The target is a putative monothiol glutaredoxin, a ycf64-like protein from the red alga Hypnea.

Target sequence: MQKNFNTTIETLIKQYPIVLFIKGDKYSQKCNFSKQAVDILNKFNIEYHTINVLNNKKLKDQLKIHSQWPTIPQLYINQEFIGGTDIIINLYKTLKLHEILEVHVNS

The binder is a helical miniprotein of 76 residues that starts as: DEEIRMLYRMLRPLYAEYADAKEELAELEEEDDEDDEDEIAELEAEMAILRRIIQFLDPILARHIAEMFRRRRRRQ

Folding the sequences together gives this model.
Amino acid sequence: MQKNFNTTIETLIKQYPIVLFIKGDKYSQKCNFSKQAVDILNKFNIEYHTINVLNNKKLKDQLKIHSQWPTIPQLYINQEFIGGTDIIINLYKTLKLHEILEVHVNS
Amino acid sequence: DEEIRMLYRMLRPLYAEYADAKEELAELEEEDDEDDEDEIAELEAEMAILRRIIQFLDPILARHIAEMFRRRRRRQ
């Protein structure tokens, strides 16, 4: 029973290969960090899913528990927590994000 | 990966403190209070220090994350 904890986060990250939890949606971000993360992912010709945490406080709390990470945005690739905006920026600037996304897309 | 987990463990409290300071700053700026300038400056100074430490650690974590995905690619 205690190990049968249902987590919405686990379901979402299993359903979509690339998931970005943000404040706002894919077309209208409510904070600059979310906007920067979306802008970076939009530079790639990839499909990714965004989830707006502002519409669901329980989701925001569940996300902090799952990742043990206190801030939004949060990027997940193939169920792996990658990081927030600063990590995404660093991966992009060093051309490592391209490598990570190519492996996932081509596989 | 041991190093990735250690870096997340180091960064987590820094991001948490930064978020807490940001919330406190937003509350002080929303209040009609003339005596808050010194407290605002202290919070901004704290946030600047936290930001510099985070900016030092983030590239290291990013490098390790990229290497983890490279190792997965080689397992084919």
């Amino acid at each position: 029973m205690q190990k049968n904890f249902n987590t919405t986060i686990e379901t979402l990250i299993k359903q979509y290969p690339i998931v970005l939890f943000i404040k706002g949606d894919k077309y209208s971000q409510k904070c600059n960090f979310s906007k920067q993360a979306v802008d970076i992912l939009n530079k790639f010709n990839i499909e990714y899913h965004t989830i707006n945490v502002l519409n669901n406080k329980k989701l925001k709390d569940q996300l902090k528990i799952h990742s043990q990470w206190p801030t939004i945005p949060q990027l997940y690739i193939n169920q792996e927590f990658i990081g927030g905006t600063d990590i995404i920026i660093n991966l992009y600037k060093t051309l490592k994000l391209h490598e990570i996304l190519e492996v996932h897309v081509n596989s | 990966d041991e190093e990735i987990r250690m870096l997340y463990r180091m960064l987590r409290p820094l991001y948490a403190e930064y978020a807490d300071a940001k919330e406190e700053l937003a509350e002080l700026e929303e209040e009609d209070d003339e005596d808050d300038e010194d407290e605002i400056a202290e919070l901004e100074a704290e946030m600047a220090i936290l930001r510099r430490i985070i900016q030092f650690l983030d590239p290291i974590l990013a490098r390790h994350i990229a290497e983890m995905f490279r190792r997965r690619r080689r397992r084919q």

The target site takes in a loop from Gln68 to Thr71, a strand from Glu80 to Gly83, and helical surface bearing Phe33, Asp86, Ile87, Asn90, Leu91, Lys96, Glu99, Ile100 and Val103. All structures and binding outcomes here are computed, not measured. Each round is compared with the best design so far, the template, and the starting design has no reliable docking position.

Round 1 changes Asp58 to Asn, and the predicted interaction with the target is strengthened. The binder now settles into place, with Asn58 of helix 2 against target Ile87. Target Asp86 is nearby, so removing a negative charge probably relieves repulsion. This becomes the template.

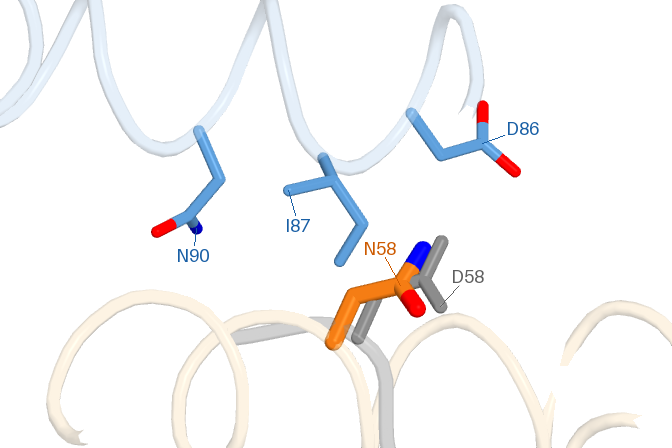
Asp58 to Asn, with the old side chain gray, the new one orange, and target Asp86, Ile87 and Asn90 blue. In every panel, a dashed line is a polar contact in that particular model; the text follows the consensus of the predictions, so the two can differ.

Round 2 makes Tyr15 to Pro and Pro59 to Leu, which, according to the model, greatly decrease binding. In helix 1, Tyr15 covers target Trp69, Pro70 and Thr71 and hydrogen-bonds to Asp86, while Pro59 in helix 2 only grazes target Asn90. The variant cannot be placed reliably. I suspect the new proline, which removes the ring and may distort the helix, but either replacement could contribute.

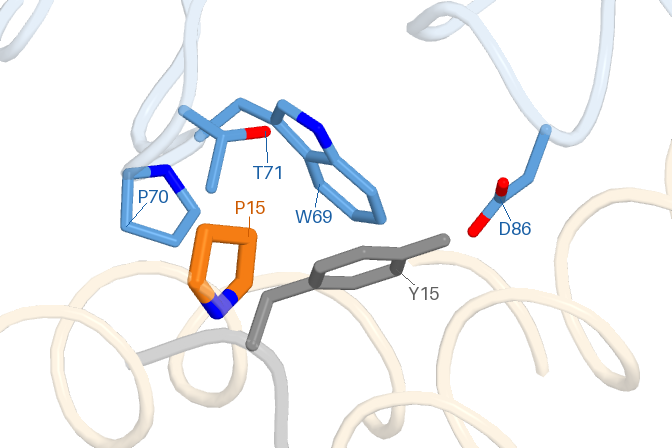
Tyr15 to Pro, laid onto the template's pose, with target Trp69, Pro70, Thr71 and Asp86.

In round 3, I'd call Met68 to Ala with Arg73 to Leu a predicted loser for binding. Late in helix 2, Met68 rests on target Glu80, and Arg73 engages both the charge and the backbone of target Glu99. Docking becomes uncertain, plausibly because alanine lacks the reach and leucine the polar groups.

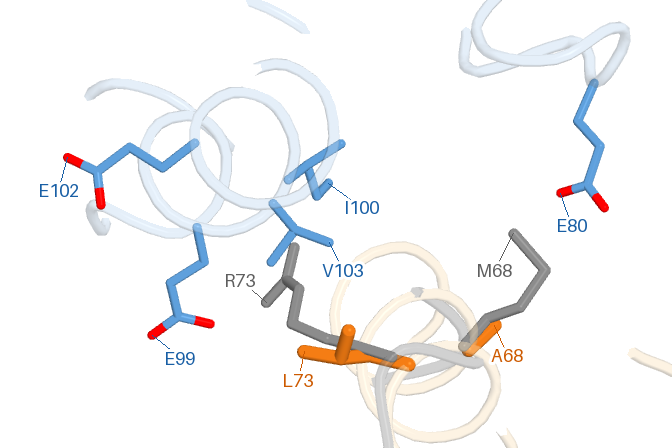
Arg73 to Leu and Met68 to Ala, with target Glu80, Glu99, Ile100 and Val103.

As for round 4, Leu61 to Lys with Ile65 to Phe, the binder is expected to hold far more loosely. Leu61 meets target Ile87 and Ile65 meets target Ile82. A charge and a bulky ring may both fit poorly among these aliphatic side chains, and no convincing complex emerges.

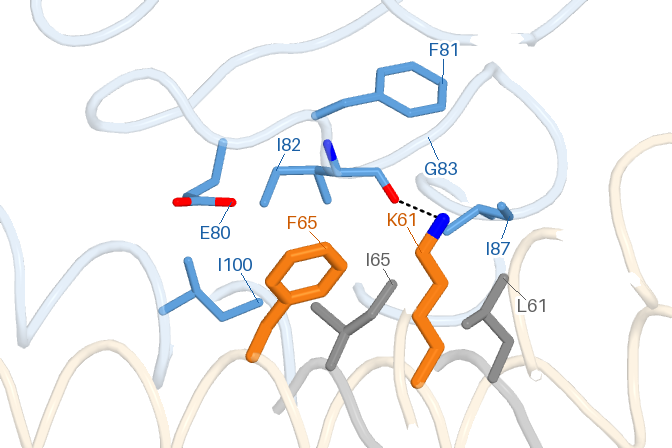
Ile65 to Phe and Leu61 to Lys, with target Phe81, Ile82, Ile87 and Ile100.

In round 5's variant, Phe69 to Leu, the modelled interaction is weakened. The binder's Phe69 spans target Ile77, Ile82 and Ile100. Leucine presumably covers too little of that hydrophobic patch to anchor this template, whose placement turns doubtful.

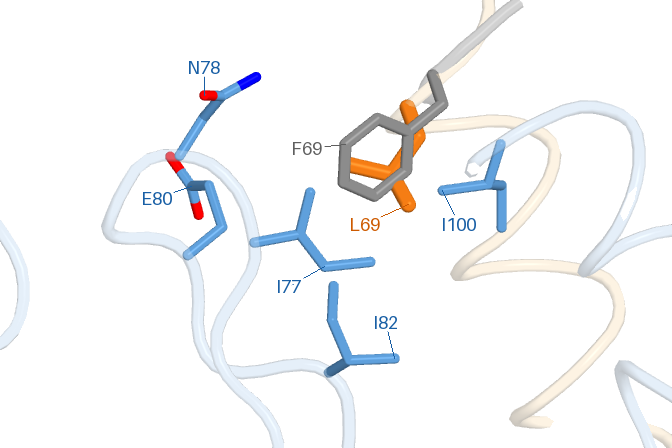
Phe69 to Leu, with target Ile77, Glu80, Ile82 and Ile100.

Round 6 pairs Ile54 to Leu with Arg70 to Phe, and the model says binding decreases. Ile54 merely brushes target Asp86, whereas Arg70 forms a salt bridge with target Glu99. Losing that charge pair is the likelier reason the variant has no settled position.

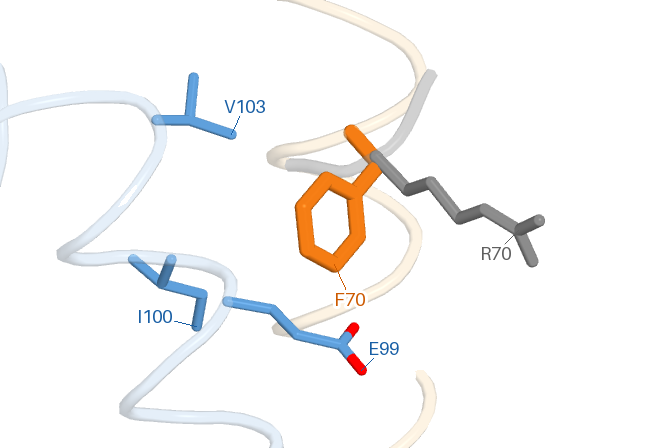
Arg70 to Phe, with target Glu99, Ile100 and Val103.

Round 7 brings Lys22 to Asp and Ile49 to Val, which I'd call about neutral for predicted binding. Lys22 only skims target Phe33, and Ile49 and both new residues make no lasting contact, so little seems to be at stake. The template stays as it is.

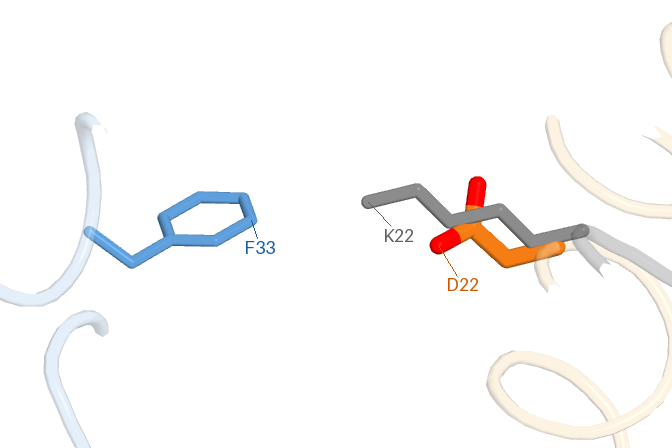
Lys22 to Asp, with target Phe33.

With Tyr15 to Glu and Arg72 to Lys in round 8, the binder is predicted to hold more tightly. Lys72 keeps arginine's packing and salt bridge with target Glu80. Glu15 still lies against target Trp69 and Pro70, but loses Thr71 and trades a hydrogen bond to Asp86 for a close approach of like charges. These contacts don't explain the gain. Both replacements are carried forward.

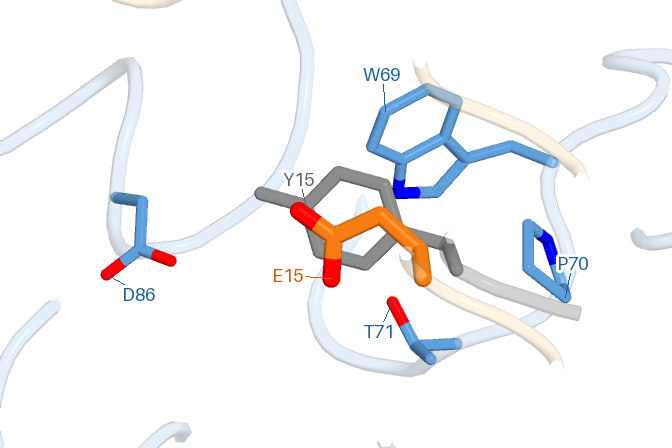
Tyr15 to Glu, with target Trp69, Pro70, Thr71 and Asp86.

In round 9's variant, Phe69 to Tyr with Arg73 to Tyr, the computed interaction is greatly weakened. Phe69 sits among target Ile77, Glu80, Ile82 and Ile100, and Arg73 hydrogen-bonds to the backbone of target Glu99. Burying a hydroxyl among isoleucines, losing that bond, or both could explain why docking becomes unreliable.

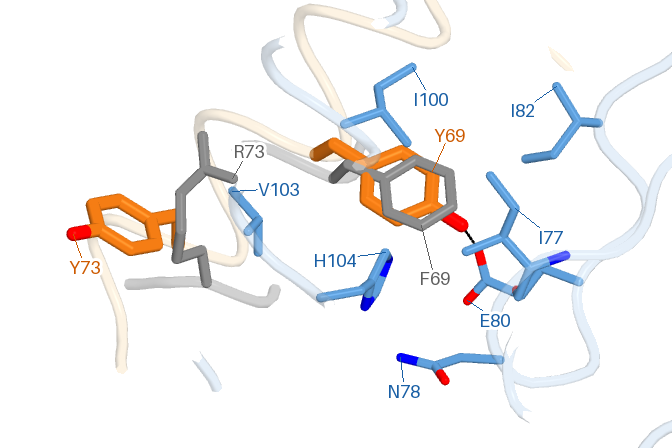
Phe69 to Tyr and Arg73 to Tyr, with target Ile77, Ile82, Ile100 and Val103.

Round 10 tries Ile54 to Tyr and Ala62 to Gln, and by the model, binding decreases sharply. Ile54 hardly reaches target Asp86, but Ala62 is tucked against target Asn90 and Leu91, where glutamine may not fit. With no trustworthy complex, I can't exclude the tyrosine either.

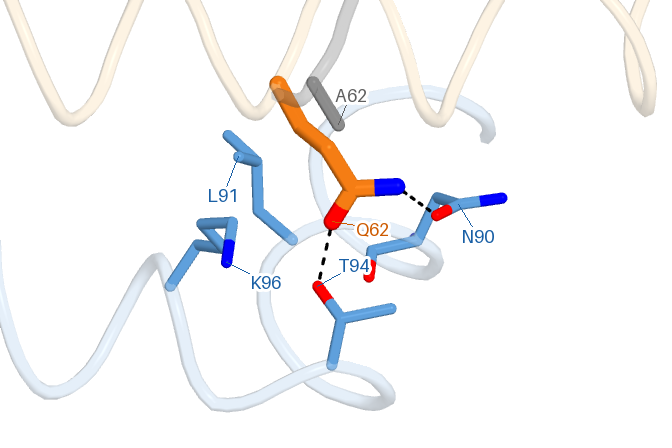
Ala62 to Gln, with target Asn90, Leu91, Thr94 and Lys96.

In round 11, I'd call Arg12 to Leu with Ile54 to Val a heavy loser for predicted binding. Arg12 lies along target Gln68 and hydrogen-bonds to its backbone, which a leucine side chain cannot do. The binder loses its defined position, probably more through this than through altering Ile54's marginal contact with target Asp86.

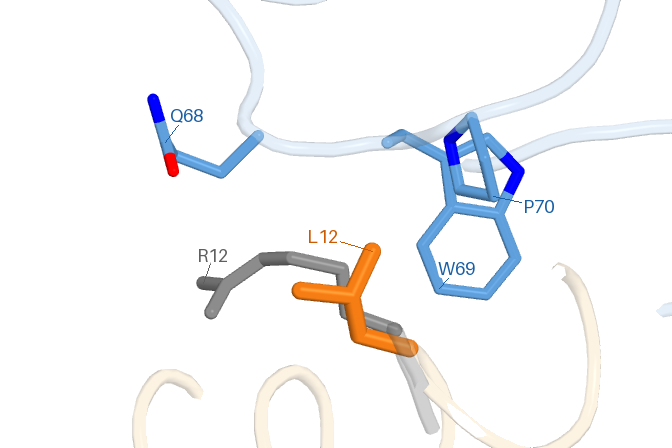
Arg12 to Leu, with target Gln68, Trp69 and Pro70.

As for round 12, Ala16 to Val with Leu61 to Ile, the modelled hold is much looser. Ala16 nestles against target Pro70 and Leu61 against target Ile87, while the variant finds no clear seat. Both new side chains branch next to the backbone, which may crowd these contacts and suit the helices less well.

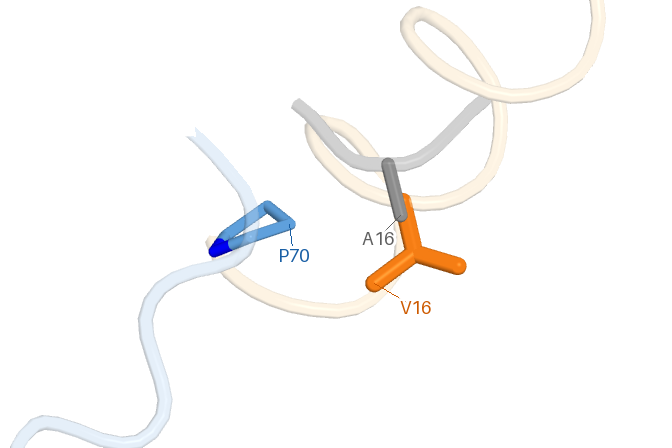
Ala16 to Val, with target Pro70.

In round 13's variant, Tyr8 to Arg with Phe69 to Leu, the predicted interaction is strengthened. Like the tyrosine, Arg8 lies against target Trp69 and Phe81 and hydrogen-bonds to the backbone of Phe81 and Ile82. Leu69 keeps target Ile82 and Ile100 but gives up Ile77 and Glu80. Elsewhere, Arg12 gains target Pro70, Asn58 hydrogen-bonds to target Asp86, and Ile65 reaches target Ile87, while Lys72 stops packing against target Glu80. Since Leu69 alone fared worse earlier, Arg8 or the round 8 replacements probably change what the interface tolerates. Both join the template.

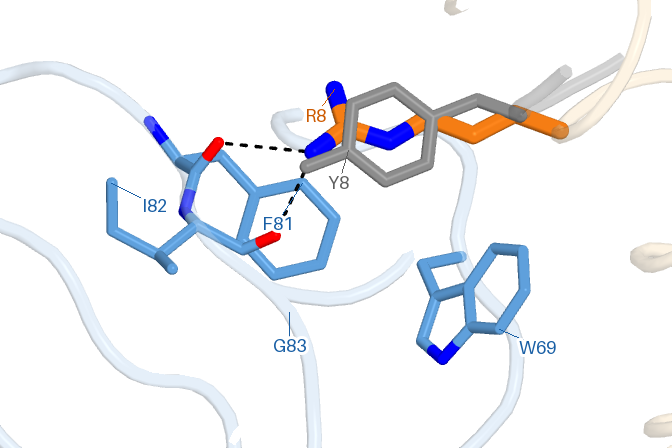
Tyr8 to Arg, with target Trp69, Phe81, Ile82 and Gly83.

Round 14 makes Glu39 to Arg and Ala66 to Tyr, which, according to the model, increase binding. Ala66 touches only target Lys96, whereas Tyr66 also covers target Glu99 and Ile100 and hydrogen-bonds to Glu99. Leu69 regains target Glu80. Position 39 has no stable contact either way, so the tyrosine is the likelier cause, though the charge reversal could act at a distance. Both are kept.

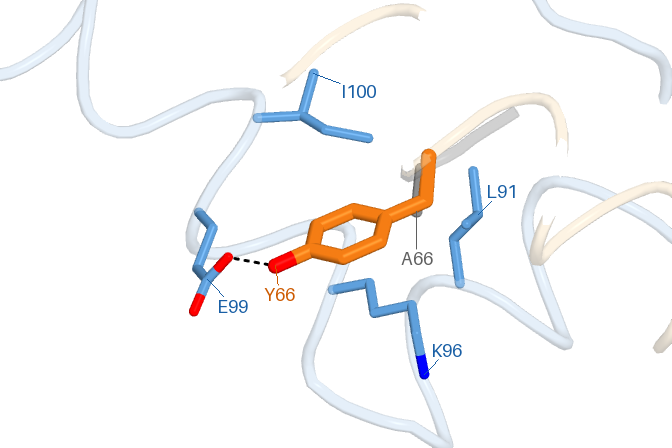
Ala66 to Tyr, with target Leu91, Lys96, Glu99 and Ile100.

Round 15 brings Leu11 to Tyr and Tyr66 to Glu, which I'd call a big loser for computed binding. Leu11 rests on target Trp69, where a ring may be too large. Glu66 would replace tyrosine's packing and hydrogen bond with a negative charge beside target Glu99. No dependable complex remains to separate these explanations.

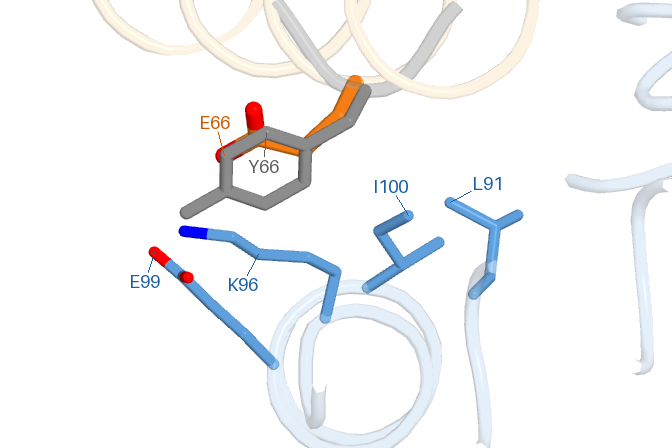
Tyr66 to Glu, with target Leu91, Lys96, Glu99 and Ile100.

With Tyr18 to Ile and Leu69 to Phe in round 16, the binder is expected to hold far more loosely. Ile18 loses tyrosine's contact with target Phe33, and Phe69 meets only target Ile100, where leucine also reaches Glu80 and Ile82. Target Asp86 loses its salt bridge with binder Arg51, its hydrogen bond with Gln55 and its packing with Asn58. This suggests a wider shift, and that the preferred size at binder position 69 depends on its surroundings.

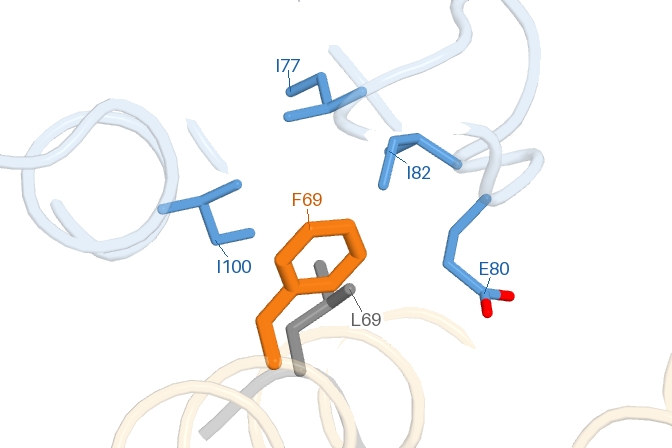
Leu69 to Phe, with target Ile77, Glu80, Ile82 and Ile100.

In round 17's variant, Ile54 to Lys with Gln55 to Asp, the modelled interaction is strengthened. Lys54 turns a glancing contact with target Asp86 into a salt bridge, which plausibly outweighs the hydrogen bond to Asp86 lost with Gln55. Asp55 makes no persistent contact. Glu15 picks up packing with target Pro70 and Thr71 and a hydrogen bond to Thr71, while Leu69 leaves target Glu80. The template takes both replacements.

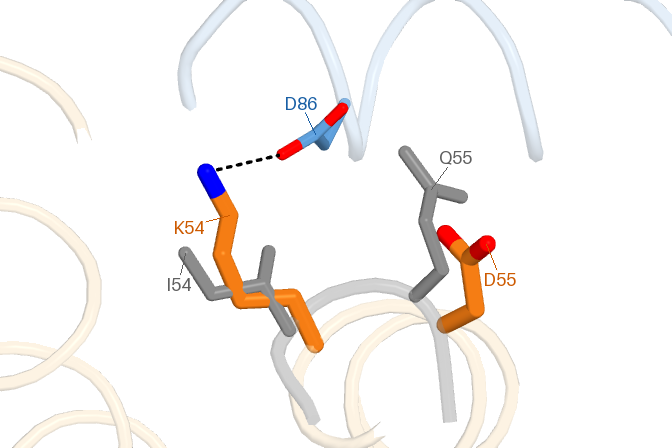
Ile54 to Lys and Gln55 to Asp, with target Asp86.

Round 18 makes Glu23 to Asp and Ala26 to Glu, which, by the model, leave binding essentially unaffected. Neither helix 1 position engages the target steadily before or after, and the template is unchanged.

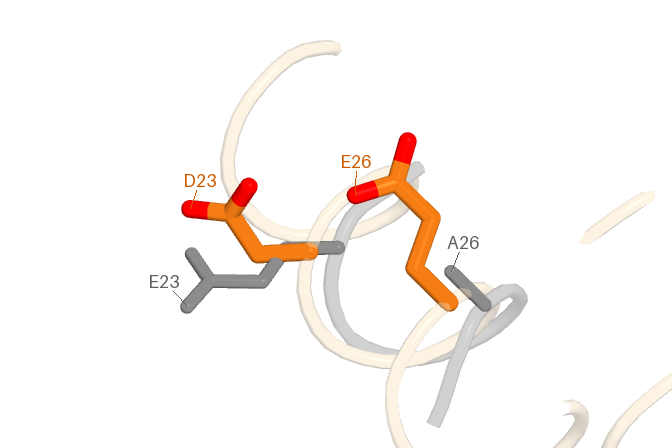
Glu23 to Asp and Ala26 to Glu, with no target residue close enough to draw.

The best design is the round 17 template, with a confidently modelled interface and far better predicted binding than the start. It carries Arg8, Glu15, Arg39, Lys54, Asp55, Asn58, Tyr66, Leu69 and Lys72.

Final sequence: DEEIRMLRRMLRPLEAEYADAKEELAELEEEDDEDDEDRIAELEAEMAILRRIKDFLNPILARHIYEMLRRKRRRQ

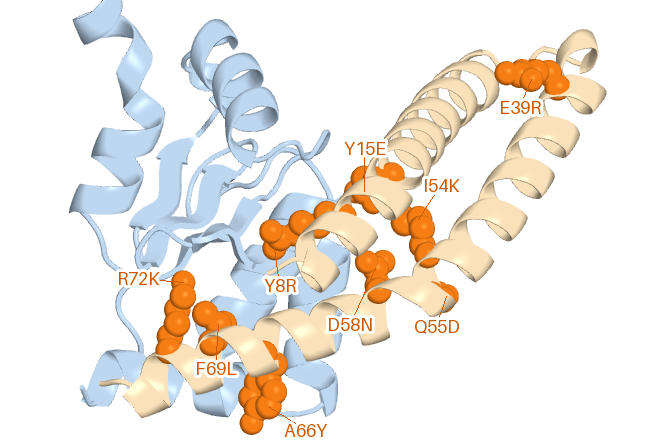
The final complex, with the target pale blue, the binder pale orange, and side chains that differ from the start as orange spheres.

The predictions favor a hydrophobic stripe on binder helix 2, with Leu61, Ile65 and Leu69 over target Ile87, Ile82 and Ile100, a small Ala62 against target Asn90 and Leu91, and Tyr66 supplying both a ring and a hydrogen bond. Around it, they favor partners for the target's acids: binder Arg51, Lys54 and neutral Asn58 for Asp86, Arg70 for Glu99, and Met68 and Lys72 for Glu80. On helix 1, Arg8 and Arg12 hydrogen-bond to target backbone, while Leu11, Glu15 and a small Ala16 fit the target loop around Trp69 and Pro70.

On the binder, they argue against an acid at 58 or 66, proline at 15, charge or altered branching at 61, extra bulk at 11, 16, 62 or 65, a hydroxyl at 69, and losing the arginines at 12, 70 or 73. Most of these warnings come from paired replacements and remain inferences, and the choice between leucine and phenylalanine at 69 appears to depend on the rest of the binder.